Target, the bacterial protein ApaG: MDSFTTKTYSEITHAIRVSATPFFIDEESSHEQSQYLWAYQIRIENLSPHEVQLKRRHWEILDAYGHKQLIDGDGIIGQQPTIKPGDAIEYTSSAPLPTPSGVMQGYYVMVSNTGEELEVTIPAFSLDSPYQARIIN

Starting design, a 68-residue minibinder: MAQRVLNGILRLGMYEKLSPEQKKAFVKGLRAMRRALIRDAPPDEAAIMEEFRKYFSPEQLEAFMKAN

A model of the two together, with the target as the first chain:
Amino acid sequence: MDSFTTKTYSEITHAIRVSATPFFIDEESSHEQSQYLWAYQIRIENLSPHEVQLKRRHWEILDAYGHKQLIDGDGIIGQQPTIKPGDAIEYTSSAPLPTPSGVMQGYYVMVSNTGEELEVTIPAFSLDSPYQARIIN
Amino acid sequence: MAQRVLNGILRLGMYEKLSPEQKKAFVKGLRAMRRALIRDAPPDEAAIMEEFRKYFSPEQLEAFMKAN
């Protein structure tokens, strides 16, 4: 498969680091049918001195036509995990698009053990594939 | 359990090295995670793990889960 380099995107908000790593899944994509699938792995590291619990997530998924999908809900993959200071969690999910490229971004709502509600940014990351226009520069 | 297998496969860079049958099992797990996300409900971990056991050895699954 293609020469595209896997890239991890990262951002720190409220001493919580969110990292996203997308992977194009060519075997479940069809350029002829305009169906493209990515896996994405999320790592959430608690660099703060306080225990936090993930309560809600918000995703925005933008395709190359400029169409936006929104995903809102409780938790991640049916769970609202608690992350102790110095610990991290990871999870993997997927994103289907009708275009060979796109962008994902969003945020989590977490609550610290102090009772403070935190909006933790998910870094914007590119969904790239071998079928998109290449940048030659 | 199933999440740890998916995460391990990706973290170890193993997806492209999987057999076609193993890739299909991985994608079935991946789609189950998306369905769980959409439904705001936990995935059927036992069903996903049963699918993985058809195509991955116990030693492989242990290695993937430990990579977390």

The binder lays two helices across a β-sheet of ApaG. The target offers a central surface around Ala39 and Tyr91 to Ser94, an acidic loop carrying Glu27 and Glu28 on one side, and Arg57 and Ile77 on the other. Every structure and binding outcome here is computed, not measured.

Each variant is made from the current lead, at first the starting design. Swaps are always in the binder, and the partners they touch belong to the target.

## Variant 1: Leu30Tyr

Problem. Leu30, in helix 2, packs against the target's Ala39, Ser93 and Ser94. With Leu30Tyr, how would the binder fare against the current lead?

Solution. Likely far worse. The model finds no reliable placement for the binder. Small side chains on a sheet make a shallow seat, probably too cramped for a tyrosine ring.

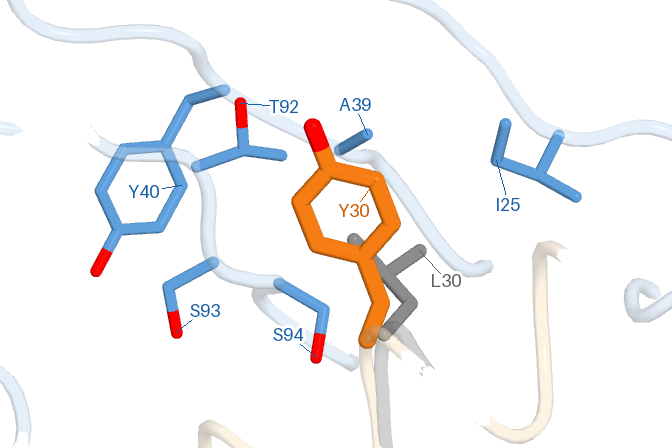
Leu30Tyr overlaid on the earlier pose near target Ala39, Ser93 and Ser94, with the old side chain gray, the new one orange and target residues blue. Throughout, dashed lines are the polar contacts of just the one model drawn; a bond that most other predictions lack is treated as absent in the text.

## Variant 2: Glu16Phe

Problem. Glu16, in the loop after helix 1, lies near the like charge of target Glu27. Is predicted binding better after Glu16Phe?

Solution. No, it is far worse, and the docking becomes uncertain. Removing a repulsion sounds helpful, but the large ring may not fit here. The contacts leave the cause open.

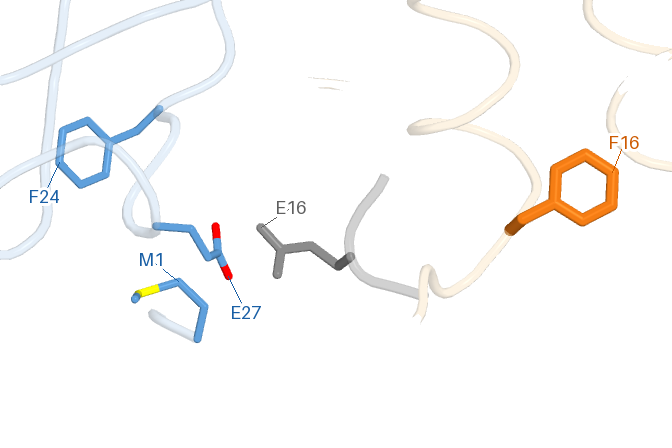
Glu16Phe overlaid on the earlier pose near target Met1, Phe24 and Glu27.

## Variant 3: Gln3Arg and Arg11Ile

Problem. In helix 1, Gln3 rests on target Tyr91 and Thr92 and hydrogen-bonds to the Thr92 backbone. Arg11 forms a salt bridge with Glu90, though it also sits near Arg43. Do Gln3Arg and Arg11Ile tighten or loosen the modelled complex?

Solution. They loosen it greatly, leaving no dependable pose. Isoleucine cannot form the salt bridge, and arginine may fit poorly in glutamine's place. Either could be responsible.

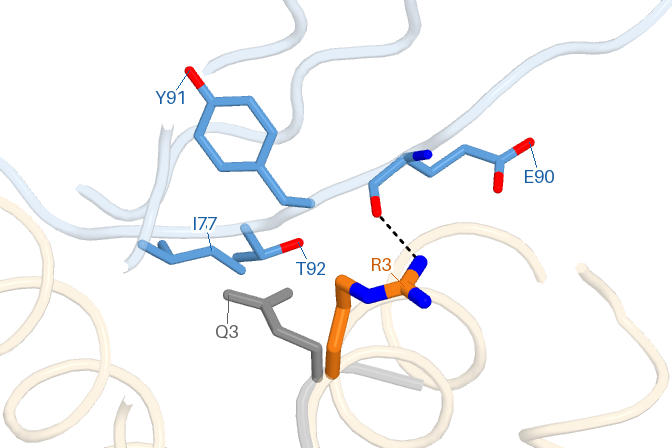
Gln3Arg near target Glu90, Tyr91 and Thr92.

## Variant 4: Pro43Asn

Problem. Pro43, in the loop after helix 2, leans on target Ile77. If the lead acquires Pro43Asn, which way would binding move?

Solution. Downward, most likely. Asn43 only grazes Ile77. Proline's nonpolar ring probably suits that isoleucine better than an amide does, and may also stiffen the loop.

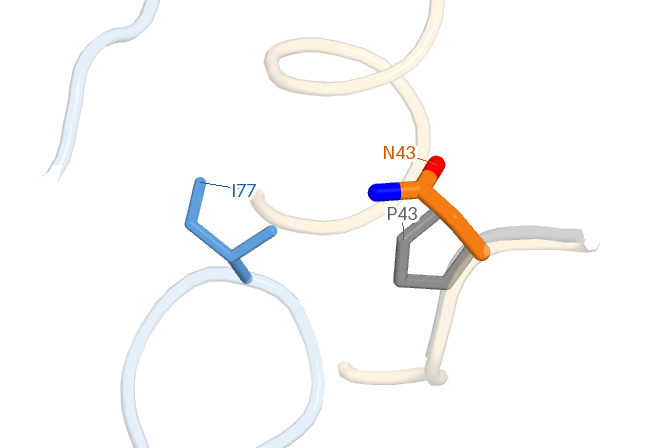
Pro43Asn near target Ile77.

## Variant 5: Ala36Phe

Problem. Ala36, in helix 2, just brushes target Ile77. How would a binder carrying Ala36Phe compare with the lead?

Solution. Likely worse. Phe36 finds no lasting partner, and the distant hydrogen bond from binder Tyr15 to target Glu27 disappears. The added bulk may nudge the whole binder.

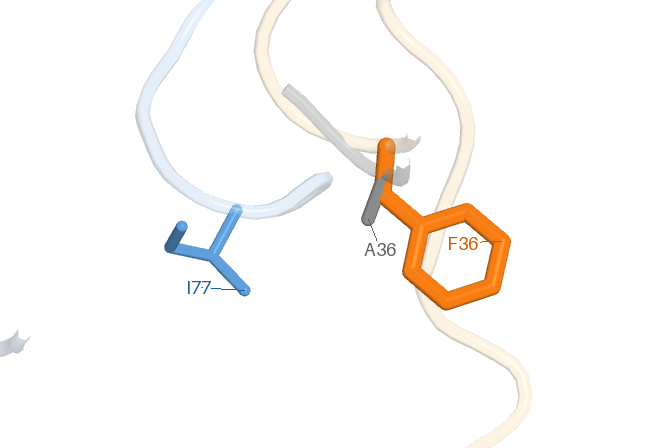
Ala36Phe near target Ile77.

## Variant 6: Leu30Phe

Problem. Leu30 sits on target Ala39, Ser93 and Ser94. Does Leu30Phe, a ring without tyrosine's hydroxyl, improve predicted binding?

Solution. No, it is much worse, with no trustworthy pose. Since both aromatics fare badly, the ring's size and shape are the likelier trouble than the hydroxyl.

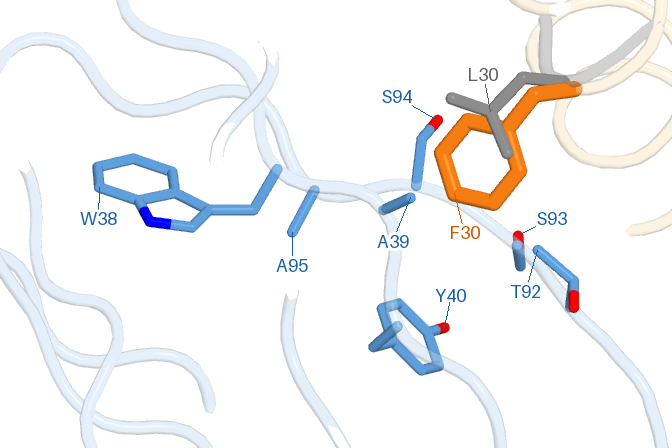
Leu30Phe overlaid on the earlier pose near target Ala39, Ser93 and Ser94.

## Variant 7: Leu37Tyr and Ala41Lys

Problem. Leu37, late in helix 2, touches target Arg57 and Ile71, with a backbone hydrogen bond to Arg57. Ala41, in the next loop, skims Ile77 and Gly78. In the model, do Leu37Tyr and Ala41Lys tighten or loosen the complex?

Solution. Neither; it is about unchanged, and the lead stays. Tyr37 keeps its Arg57 contacts, reaches Trp59, Ile76, Ile77 and Tyr91, and hydrogen-bonds to Trp59 and Tyr91. Lys41 still only skims the surface. There seems to be room for a ring at 37, but the extra contacts bring this pair no net gain.

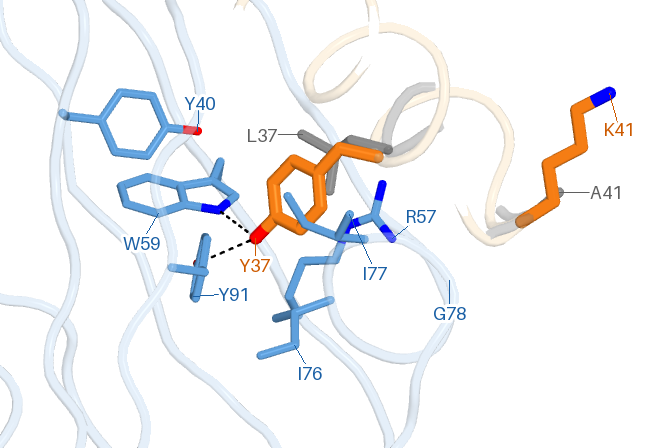
Leu37Tyr and Ala41Lys near target Arg57, Trp59, Ile77 and Tyr91.

## Variant 8: Gln3Ser and Tyr15Ile

Problem. Gln3 holds target Tyr91 and Thr92, while the loop residue Tyr15 lies against Ile25 and hydrogen-bonds to Glu27. Where would Gln3Ser and Tyr15Ile send binding?

Solution. Probably downward, and the binder's position becomes doubtful. Serine may be too short to reach the strand, and isoleucine has no hydroxyl for Glu27. The two effects cannot be separated.

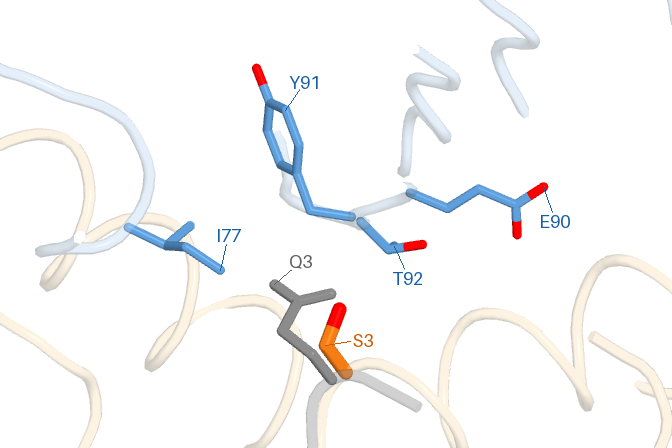
Gln3Ser near target Tyr91 and Thr92.

## Variant 9: Gln3Glu and Arg11Gln

Problem. Gln3 bonds to the target's Thr92 backbone, and Arg11 pairs with Glu90. How would the binder fare with Gln3Glu and Arg11Gln?

Solution. Likely worse than the lead, with no settled pose. Together the swaps remove a positive charge and add a negative one, which plausibly suits Glu90 poorly.

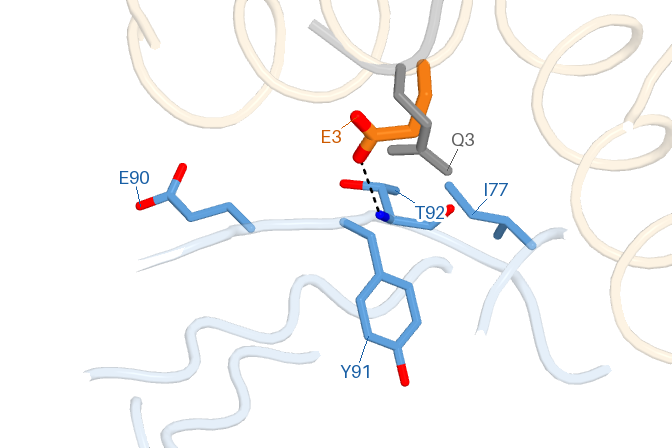
Gln3Glu near target Glu90, Tyr91 and Thr92.

## Variant 10: Lys23Pro

Problem. Lys23, in helix 2, lies against target Glu27 and forms a salt bridge with it. Is binding expected to be better after Lys23Pro?

Solution. No, far worse, and the model cannot place the binder with confidence. Proline has no charge and lacks the backbone NH that helices use, so both the bridge and the helix may suffer.

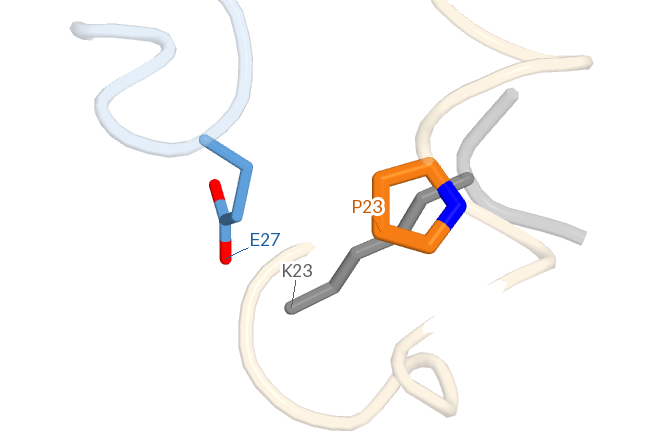
Lys23Pro near target Glu27.

## Variant 11: Arg31Asn and Arg34Lys

Problem. On helix 2, Arg31 forms a salt bridge with target Glu28, and Arg34 rests on Pro96. Do Arg31Asn and Arg34Lys tighten or loosen the computed complex?

Solution. They loosen it severely, and no clear pose emerges. Short, neutral asparagine cannot replace the bridge, while lysine keeps the charge but lacks arginine's flat end for packing. Either loss may matter.

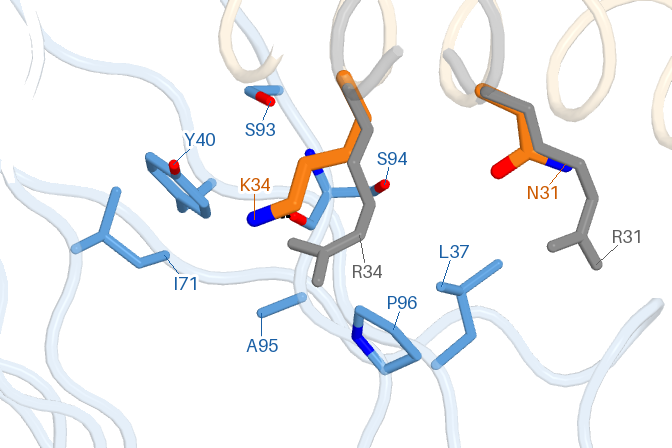
Arg31Asn and Arg34Lys near target Leu37, Ser94 and Pro96.

## Variant 12: Ala36Trp

Problem. Ala36 makes only glancing contact with target Ile77. Which way would binding move with Ala36Trp?

Solution. Downward, in all likelihood. Trp36 does pack on Ile77 and Gly78, but binder Pro43 loses Ile77, and binder Tyr15 and Lys23 lose their bonds to Glu27. As with phenylalanine, a large ring seems to disturb how the binder sits.

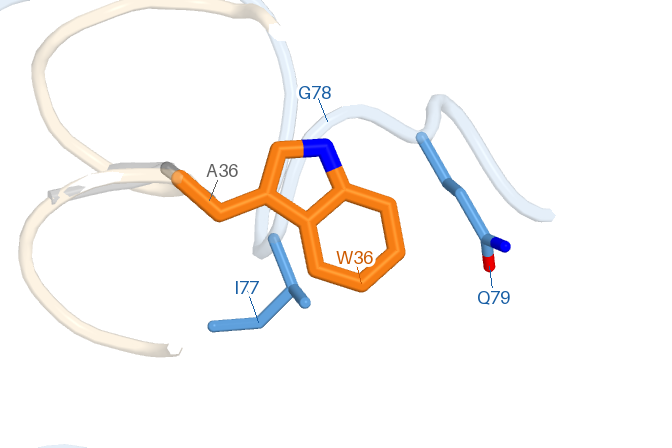
Ala36Trp near target Ile77, Gly78 and Gln79.

## Variant 13: Leu37Gln

Problem. Binder Leu37 packs against target Arg57 and Ile71, and its backbone bonds to Arg57. How would Leu37Gln compare with the lead?

Solution. Likely far better, and it becomes the current lead. Gln37 keeps the backbone bond, adds hydrogen bonds to Tyr40, Arg57 and Ser93, and packs on Arg57 and Ile77. Across the interface, binder Tyr15 and Lys23 switch their bonds from Glu27 to Asp26. A slim amide probably serves this partly polar pocket better than leucine. Tyrosine also made hydrogen bonds here, so their geometry may matter more than their presence.

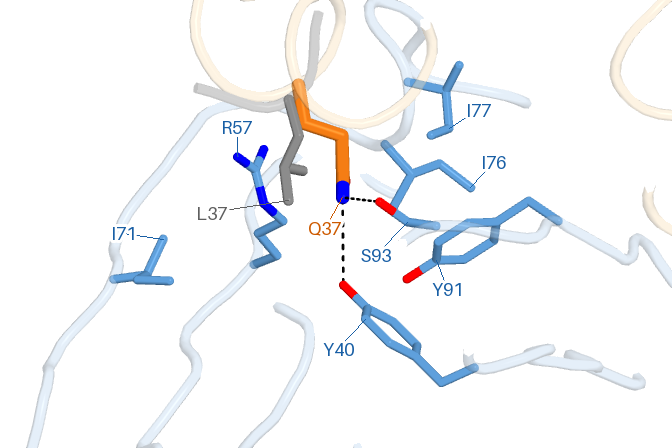
Leu37Gln near target Tyr40, Arg57, Ile77 and Ser93.

## Variant 14: Met33Gln and Arg34Asp

Problem. In helix 2, Met33 covers target Ile77 and Arg34 covers Pro96. Is modelled binding better after Met33Gln and Arg34Asp?

Solution. No, it is far worse, with no convincing pose. Both partners are nonpolar, and probably favor methionine and arginine's long stem over an amide and a short acid. Neither swap is tested alone.

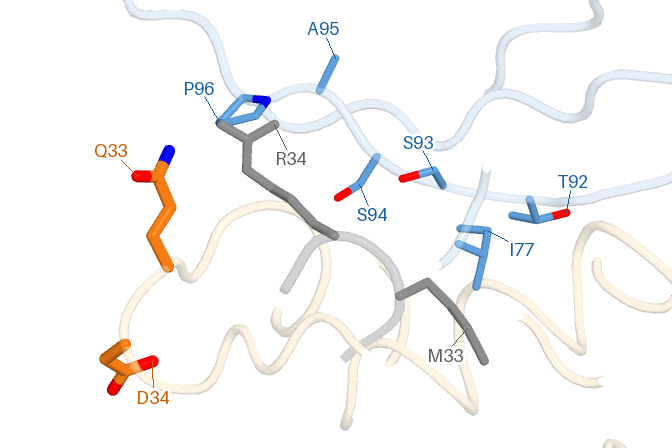
Met33Gln and Arg34Asp overlaid on the earlier pose near target Ile77 and Pro96.

## Variant 15: Asp40Ser and Glu45Asp

Problem. Asp40, in the loop after helix 2, forms a salt bridge with target Arg57 but also presses against the like-charged Asp74. Glu45, in helix 3, has no consistent partner. Do Asp40Ser and Glu45Asp tighten or loosen the modelled complex?

Solution. They tighten it, and both pass into the lead. Ser40 hydrogen-bonds to the Asp74 backbone, while Asp45 stays off the target. Binder Gln37 gives up its Ser93 bond but gains packing on Ile76 and a bond to the Ile77 backbone. Relieving the repulsion may outweigh the lost bridge, though Asp45 could contribute indirectly.

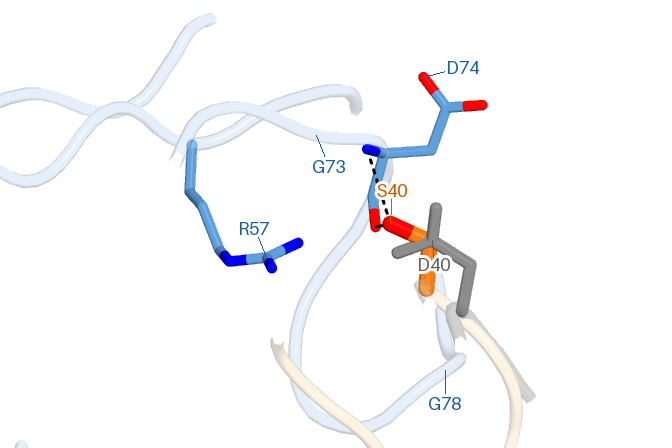
Asp40Ser near target Arg57 and Asp74.

## Variant 16: Glu16Pro and Val27Asn

Problem. Binder Glu16 now lies near the negative charge of target Asp26. Binder Val27, in helix 2, touches target Glu27, Glu28 and Leu37. If the lead acquires Glu16Pro and Val27Asn, where does binding go?

Solution. Upward, most likely, and both swaps are kept. Pro16 packs on Phe4, Asn27 touches only Glu28, and binder Tyr15 and Lys23 return their bonds from Asp26 to Glu27. Proline may remove the repulsion without phenylalanine's bulk, and asparagine may suit the acidic loop better than valine. The credit cannot be divided.

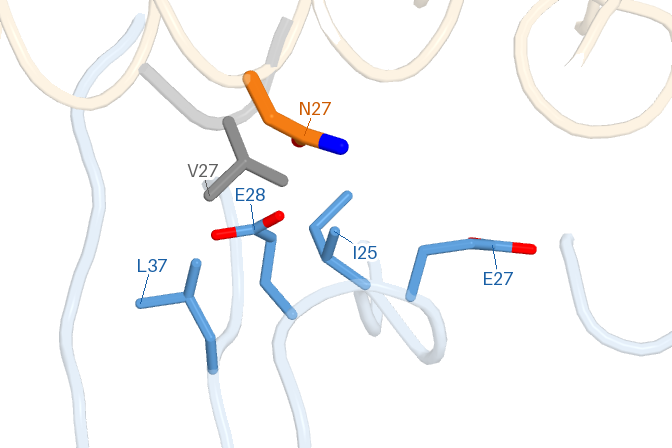
Val27Asn near target Glu27, Glu28 and Leu37.

## Variant 17: Gln3Glu and Asn68His

Problem. Gln3 still holds target Tyr91 and Thr92, and the binder's last residue, Asn68, grazes Glu90. How would the lead fare with Gln3Glu and Asn68His?

Solution. Likely far worse. Glu3 packs on Ile77 and Tyr91 and bonds to the backbone of Tyr91 and Thr92. His68 merely grazes Glu90, and binder Pro43 loses Ile77. These contacts hardly explain so large a drop. A partly buried charge at position 3 is one possibility, but that swap is not isolated.

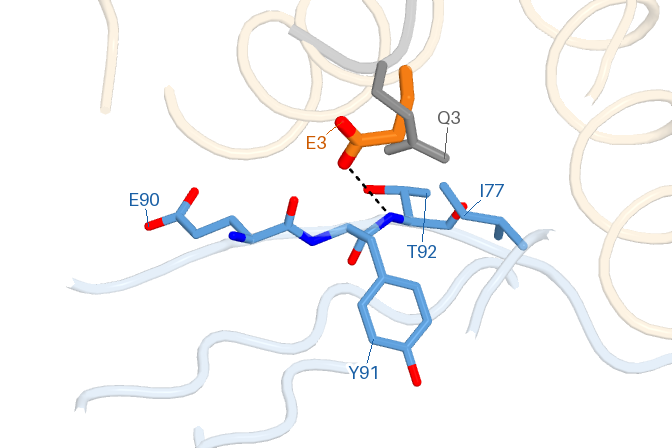
Gln3Glu near target Ile77, Tyr91 and Thr92.

## Variant 18: Asn27Asp

Problem. Binder Asn27 rests against target Glu28. Is predicted binding better after Asn27Asp?

Solution. No, it is far worse. Asp27 still touches Glu28, now with a like charge, and binder Tyr15 loses its packing and hydrogen bond with target Glu27. The shape hardly changes, so repulsion is the probable cause.

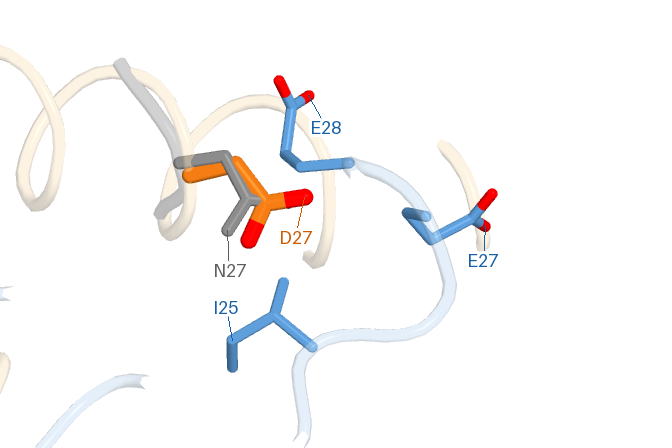
Asn27Asp near target Ile25, Glu27 and Glu28.

## What ApaG asks of a binder

The best design is variant 16, carrying Glu16Pro, Val27Asn, Leu37Gln, Asp40Ser and Glu45Asp. It has a confidently modelled interface and is predicted to bind far better than the start.

Final sequence: MAQRVLNGILRLGMYPKLSPEQKKAFNKGLRAMRRAQIRSAPPDDAAIMEEFRKYFSPEQLEAFMKAN

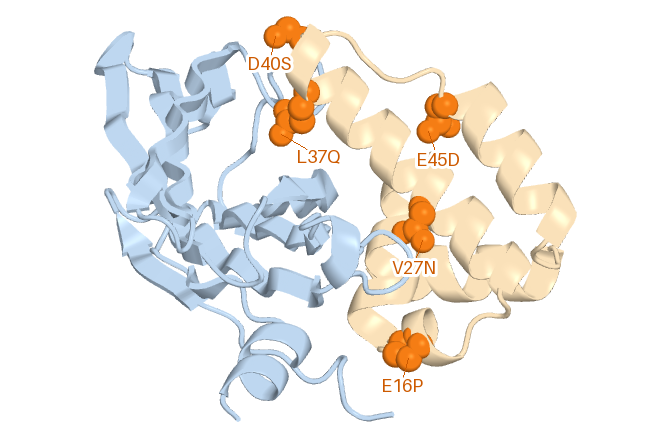
The final complex, with the target pale blue, the binder pale orange and side chains that differ from the start as orange spheres.

At the centre, the predictions favor binder Leu30 on the target's shallow Ala39, Ser93 and Ser94 surface, with Met33, Ala36 and Pro43 around Ile77 and Arg34 on Pro96. Glutamine at 37, between target Arg57 and Ile77, gives the clearest single predicted gain. Neutral serine at 40 appears to suit the neighborhood of Asp74.

Along the target's Glu90 to Thr92 strand, they favor keeping binder Gln3 and Arg11, although these change only in pairs. Binder Asn7 and Leu10, never varied, add hydrogen bonds and packing at Thr92.

At the acidic loop, they favor binder Lys23 and Arg31 for salt bridges, Tyr15 for a hydrogen bond, and the uncharged pair Pro16 and Asn27. They argue against aromatic rings at binder positions 16, 30 and 36, proline at 23, and a negative charge facing the target's Glu27 and Glu28.